# Shaping a Minibinder for Sm D2

A lysine on a strand of the target, small nuclear ribonucleoprotein Sm D2, offers a partner three kinds of chemistry: a charged tip, a hydrocarbon stem and a polar backbone. Our 75-residue helical minibinder lies against it. Every structure and verdict here comes from computation rather than measurement.

Target: MSRPMEEEGSKNEEEEFNTGPLSVLMMSVKNNTQVLINCRNNKKLLGRVRAFDRHCNMVLENVREMWTEVPKTGKGKKKAMPVNKDRFISKMFLRGDSVIIVLRNPK

Starting binder: GPERIAELIRKAEEFVKKAPPEDRGLLEAFAEALKEAPPEEKVNLMRGLVESLKRVSPEKEELDRILQAFEAEFQ

Here is the predicted structure of the unmutated complex.
């Protein structure tokens, strides 16, 4: 090994999770606080992170899933107003490749 | 029934125990979430767990059989 590298996994993971883009997920795990996640399927998730990995695969708890729908109003009718929808999911797995951005929920 | 569901979850947990250490923490949390979830959430969670296990296990056929049996319990 021509470059000195730290022991795999231990030091680099700690630095990555404390200072890198995954720090928001780590804070949720450590402080049992909510995060807001924008997903590629146009849904937003508000929930607590139980566990995660470096690929942003995660297990979420007490999730409020939120999205907007435009109801179909029949043929040739006026455009319907968008309707905000949500549902509660007690436990869920979220694939990291579905994540656009993860934000702290300040309150 | 409930005993069959518990048996199938234990079978999946044996694969979690054999997973590489770096994957095991998430997979264990996943299995715990699966056990705690209401019935309507269990199939989706098991499907995700099996999908994740197949990435690290050569026993893909057995994992598919576990998932198929699990899904049948909810039909």

## 1. A33W

Binder A33, in helix 2, rests against target K91. If built, would the A33W variant be expected to outbind the starting design?

Result: Probably not; it falls far short. No reliable binding pose emerges, perhaps because the rigid indole is hard to accommodate.

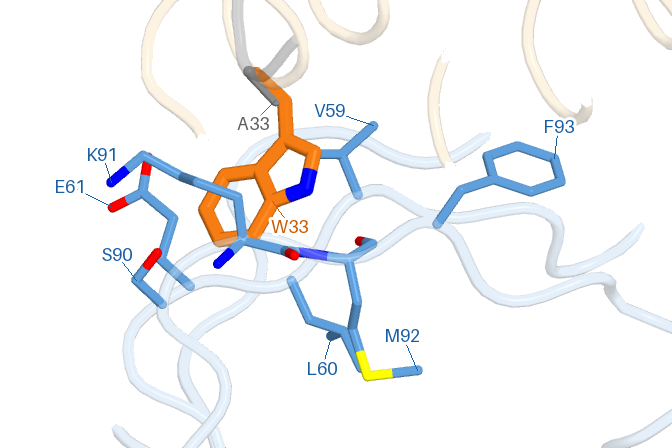
A33W laid onto the earlier pose near target V59 and K91, with the old side chain gray, the new one orange and target residues blue. Each close-up shows one of several predicted models, with close polar atoms joined by dashes; the text counts only contacts that most of the models share.

## 2. E51D

Binder E51, in helix 3, forms a salt bridge with target R95. Does E51D undermine what the starting design does well?

Result: No, it is predicted to build on it, and E51D is carried forward. The shorter acid keeps the charge but only grazes R95 in this model, so the contacts do not explain the gain.

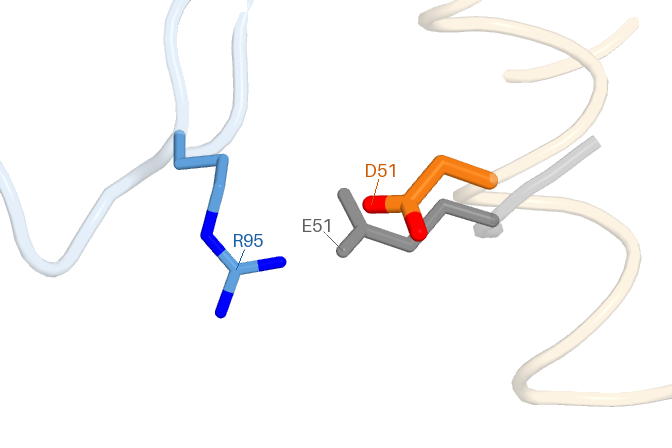
E51D beside target R95.

## 3. F30D

Binder F30, in helix 2, lies against target V59 and F93. What does F30D do to predicted affinity?

Result: It lowers it sharply, leaving no dependable pose. Burying a carboxylate against two hydrophobic side chains probably strips it of water with nothing in return.

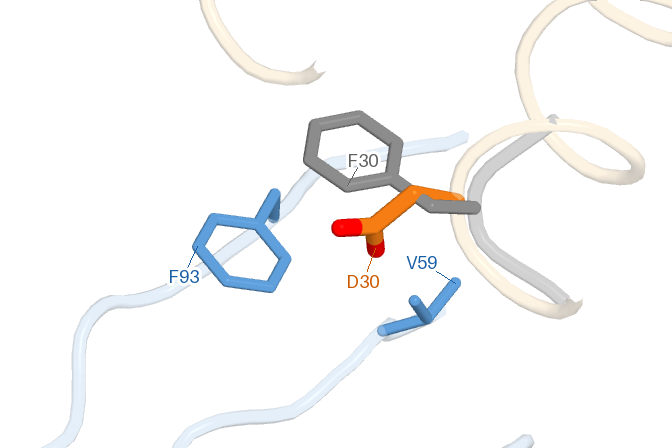
F30D laid onto the earlier pose, with target V59 and F93.

## 4. E41Y

Binder E41, in helix 3, touches target I89 and S90 and hydrogen-bonds to the backbone of S90 and K91. Would E41Y be expected to beat the best design so far?

Result: Probably not; it trails badly and cannot be placed with confidence. A bulky phenol likely cannot reproduce the carboxylate's backbone bonds.

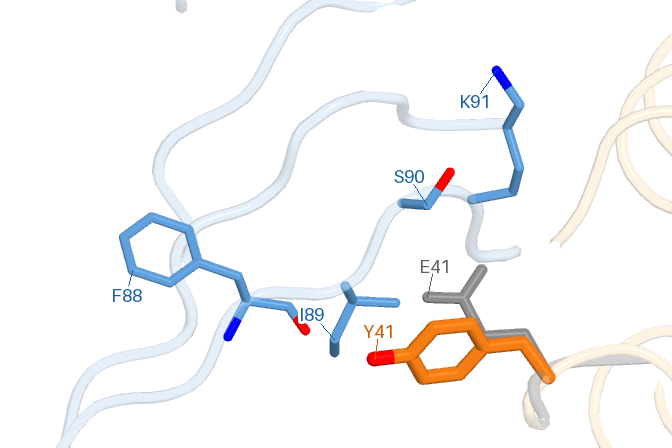
E41Y laid onto the earlier pose, with target I89, S90 and K91.

## 5. E41Q

Glutamine has nearly the shape of binder E41, without the charge. Does E41Q undermine that residue's hold on the backbone of target S90 and K91?

Result: Yes, and predicted binding suffers greatly. Q41 still touches target I89 but loses both backbone bonds, while binder L26 leaves target N57 and M58. New contacts from binder N44 and L45 to target F93 do not compensate. The backbone here seems to need a carboxylate's two acceptor oxygens.

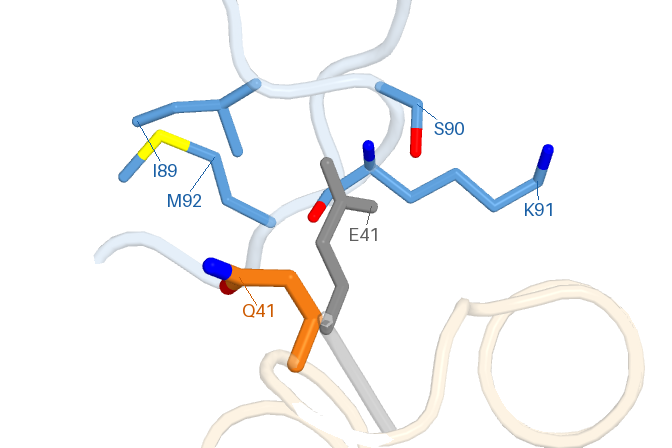
E41Q beside target I89, S90 and K91.

## 6. E22Y

Binder E22, in helix 2, only brushes target R54. What does E22Y do to modelled affinity?

Result: It lowers it steeply. Y22 also just brushes R54. Binder N44 gains a backbone bond to target F93, but binder L26 loses target N57 and M58, and binder A33 loses target K91. Removing an acid near arginine may shift the pose, though the local contact explains little.

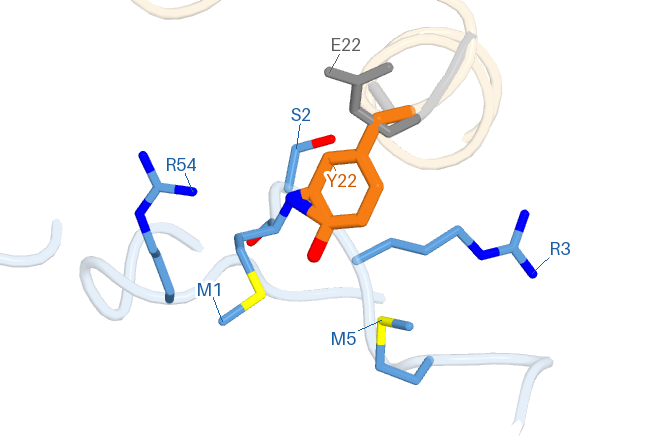
E22Y near target R3 and R54, with the old binder laid onto the new pose.

## 7. E41K

E41K reverses the charge that meets the backbone of target S90 and K91. Would this variant be predicted to overtake the best design so far?

Result: Probably not; it lands far behind, without a trustworthy pose. Lysine cannot accept hydrogen bonds as glutamate does, which likely removes an anchor.

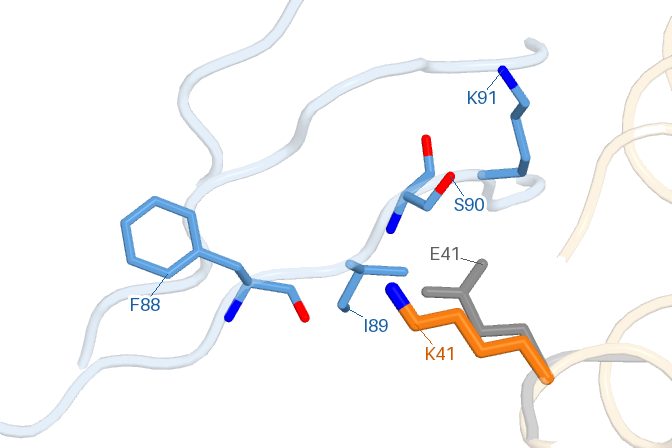
E41K laid onto the earlier pose, with target I89, S90 and K91.

## 8. A33Y

A33Y puts a phenol ring where the binder's alanine meets target K91. Does it undermine the best design so far?

Result: Yes, severely, by prediction. No convincing pose is found, suggesting that this spot suits tyrosine's rigid ring as poorly as tryptophan's.

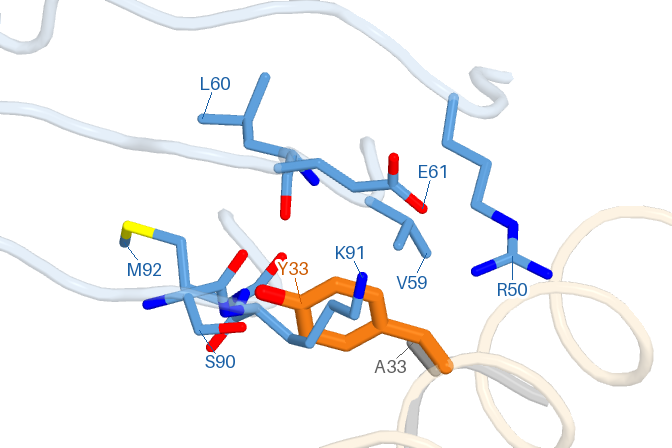
A33Y laid onto the earlier pose, with target R50, V59 and K91.

## 9. A33G

A33G instead removes the methyl group that touches target K91. What happens to computed affinity?

Result: It drops sharply, and the pose is again uncertain. Glycine offers no side chain for packing, and its flexibility may destabilize helix 2.

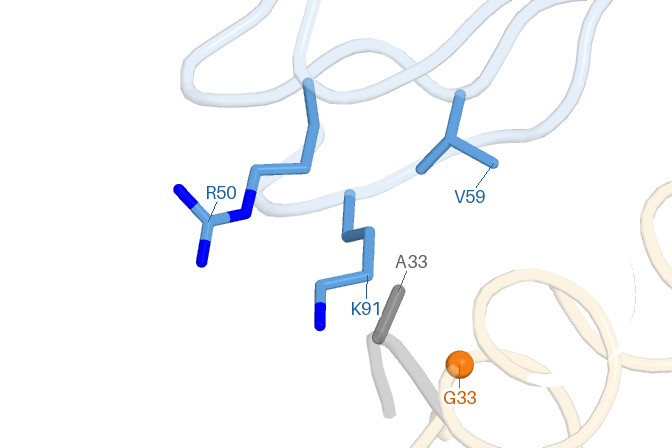
A33G near target R50, V59 and K91.

## 10. L26F

Binder L26, in helix 2, nestles among target A51, F52, D53, N57, M58 and F93. If built, would L26F be expected to outbind the best design so far?

Result: Most likely, yes, and it joins E51D. F26 keeps most of those neighbors, trading target F93 for V59, while binder A33 eases off target K91. The broader ring probably fills this patch more fully.

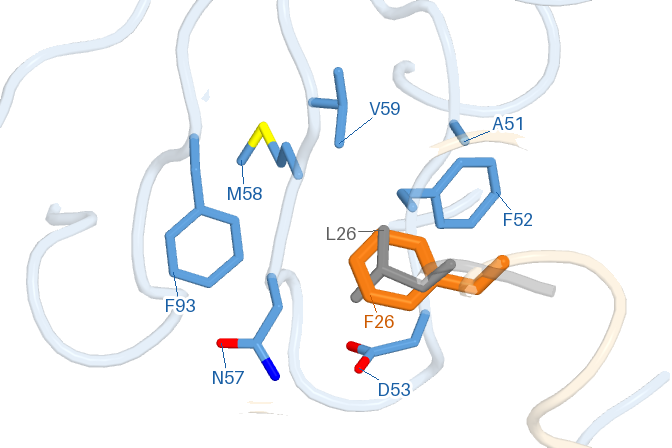
L26F among target A51, F52, D53, N57, M58 and V59.

## 11. A33W

With F26 in place, binder A33 only skims target R50, V59 and K91. Does A33W undermine this version?

Result: Yes, the predicted loss is large. W33 does settle against target R50, V59, L60, E61 and K91, and bonds to the L60 backbone. However, binder E36 loses its salt bridge to target R50, along with its proximity to the like-charged E61. The ring may disturb more than its new contacts repay.

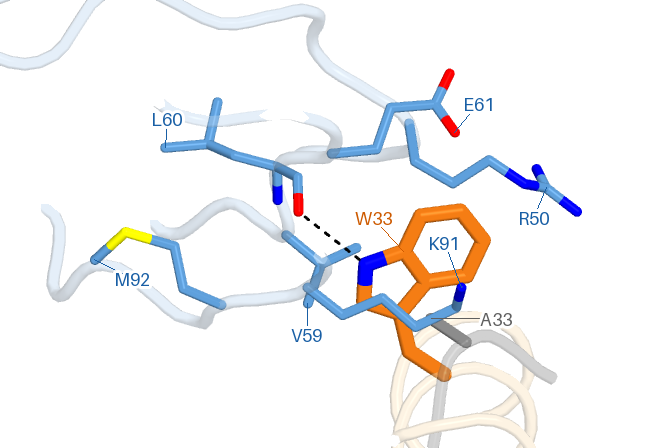
A33W among target R50, V59, L60, E61 and K91.

## 12. R55I

Binder R55, in helix 3, sits near another positive charge, target R95. What does R55I do to expected affinity?

Result: Nothing meaningful, so R55 stays. Isoleucine removes the like-charge pairing but finds no lasting contact, suggesting that the repulsion costs little.

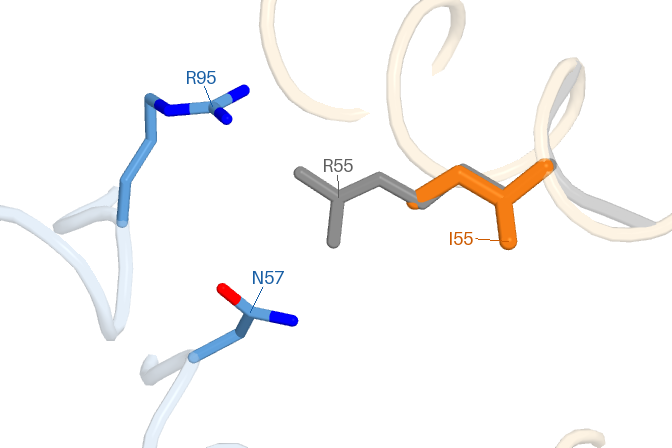
R55I near target N57 and R95.

## 13. L45I

Binder L45, in helix 3, leans on target K91 and M92. Would the isomeric change L45I be predicted to beat the best design so far?

Result: Probably not; it falls far short. I45 keeps both neighbors, but binder F26 loses target V59 and binder A37 loses target K91. Branching closer to the backbone may alter how the helices sit.

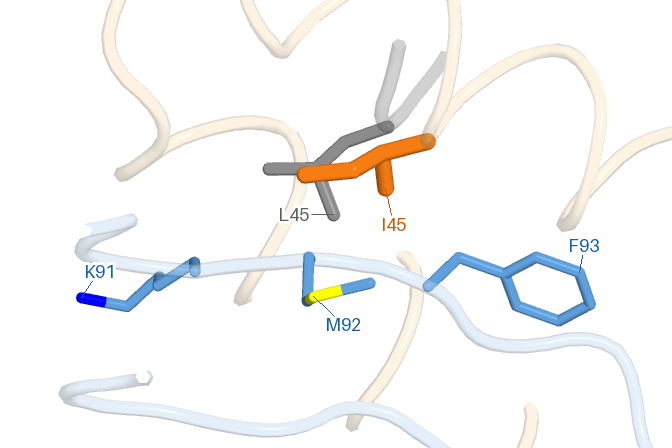
L45I beside target K91, M92 and F93.

## 14. F26Y

Binder F26 contacts target A51, F52, D53, N57, M58 and V59. Does adding a hydroxyl through F26Y undermine the design?

Result: No, it is predicted to keep pace, and F26 stays. Y26 gives up M58 and V59, while binder N44 gains a backbone bond to target F93. These shifts may offset each other.

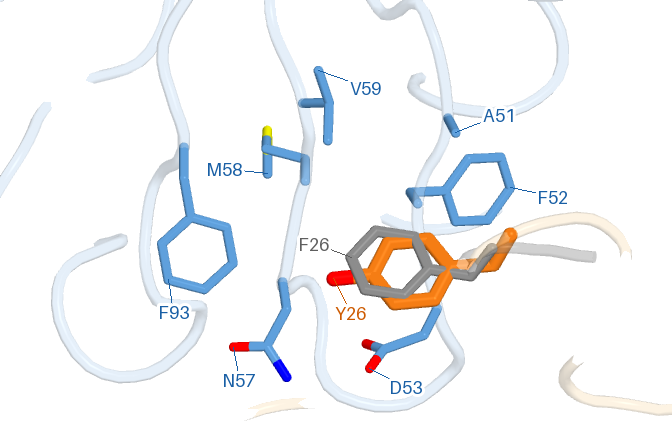
F26Y among target A51, F52, D53, N57, M58 and V59.

## 15. E41K

Binder E41 now hydrogen-bonds to the side chain of target S90 as well as the S90 and K91 backbone. What does E41K do to predicted affinity here?

Result: It lowers it drastically, again with no credible pose. Tyrosine, glutamine and lysine all point to a need for the carboxylate.

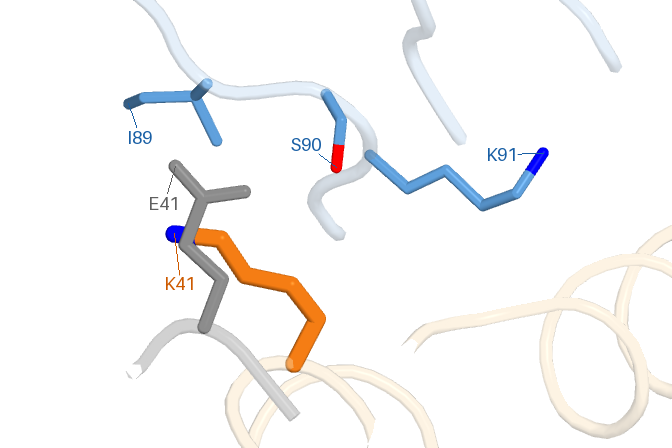
E41K near target I89, S90 and K91.

## 16. E36K

Binder E36, in helix 2, forms salt bridges with target R50 and K91 but lies near the target's acidic E61. Would E36K be expected to outbind the best design so far?

Result: Probably not; it falls short. K36 still touches K91, and binder N44 gains a backbone bond to target F93, but both bridges vanish. Their attraction apparently outweighs the repulsion from E61.

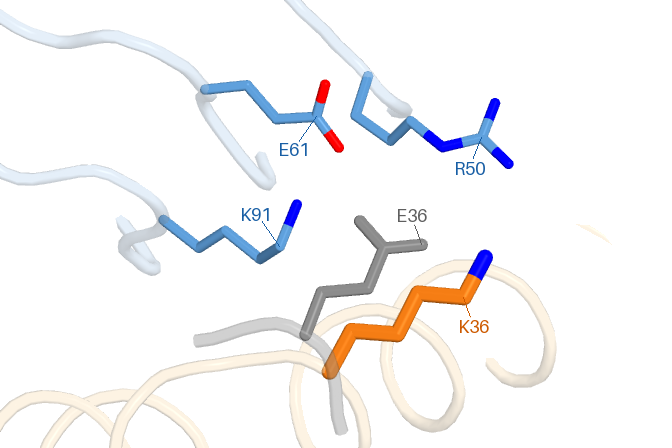
E36K beside target R50, E61 and K91.

## 17. R55M

R55M places a flexible, neutral side chain where the binder's arginine approaches target R95. Does it undermine the best design so far?

Result: No, modelled binding holds level, and R55 is retained. Like isoleucine, methionine makes no persistent contact, so this position seems to contribute little.

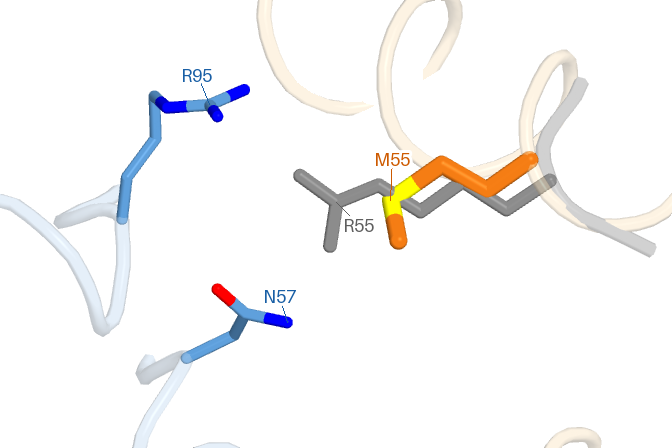
R55M near target N57 and R95.

## 18. F30V

Binder F30 covers target V59 and F93. What does trimming it with F30V do to computed affinity?

Result: It raises it, and F30V is kept. V30 holds both contacts, although binder F26 loses V59. Binder N44 now touches F93 and bonds to its backbone, and binder R55 meets target H55. A smaller but still hydrophobic side chain may let helix 3 settle closer.

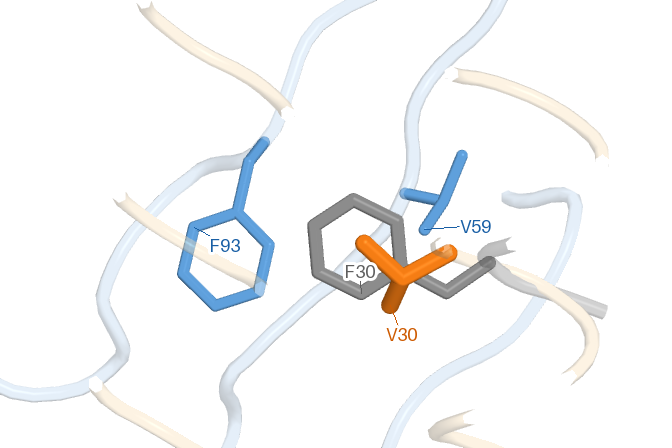
F30V beside target V59 and F93.

## 19. A33L

Binder A33 remains just within reach of target R50, V59 and K91. If built, would A33L be predicted to beat the best design so far?

Result: Probably not; they come out even, so alanine stays. L33 presses against all three, and binder E32 gains a salt bridge to target R50. Leucine may adapt where aromatic rings cannot, yet the added contacts bring no clear benefit.

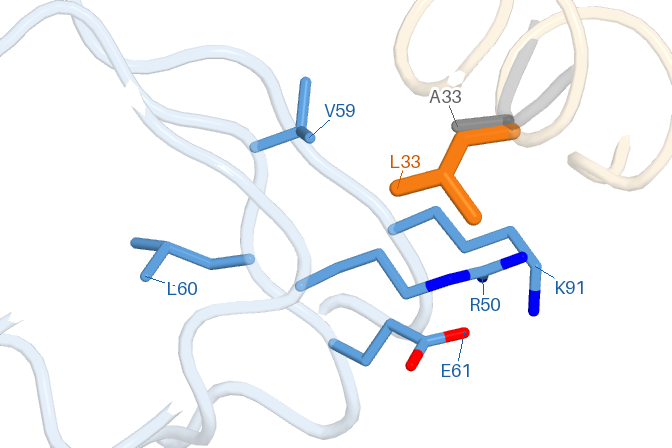
A33L among target R50, V59 and K91.

## What Sm D2 wants from a binder

The best design overall is L26F+F30V+E51D, predicted to be far better than the start, with a confidently modelled interface.

Final binder: GPERIAELIRKAEEFVKKAPPEDRGFLEAVAEALKEAPPEEKVNLMRGLVDSLKRVSPEKEELDRILQAFEAEFQ

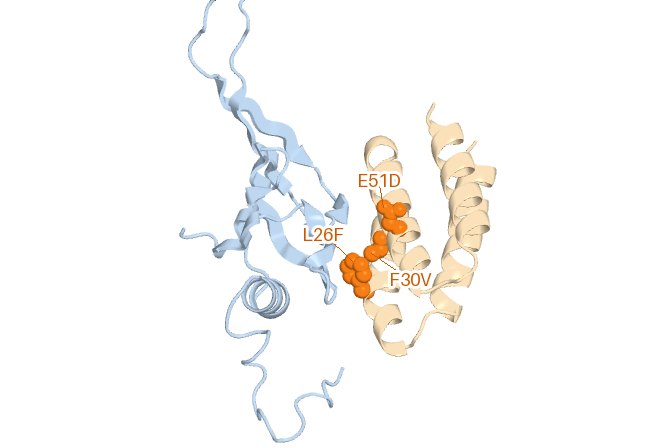
The final complex, with the target pale blue, the binder pale orange and the side chains changed by L26F+F30V+E51D as orange spheres.

The predictions favor a hydrophobic center with carefully matched shapes. That means an aromatic ring at binder position 26 against target A51, F52 and M58, a compact valine at 30 against target V59 and F93, and leucine at 45 against target K91, M92 and F93. At binder position 33, alanine and leucine do about equally well.

Around that center, they favor acids. Binder E41 holds the backbone of target S90 and K91, binder E36 bridges target R50 and K91, and binder D51 pairs with target R95 in the final model. Binder E22 is worth keeping near target R54, whereas binder position 55 is tolerant.

They disfavor losing the carboxylate at binder position 41, reversing the charge at 36, and introducing aspartate at 30, tyrosine at 22, isoleucine at 45, or glycine or a large aromatic ring at 33.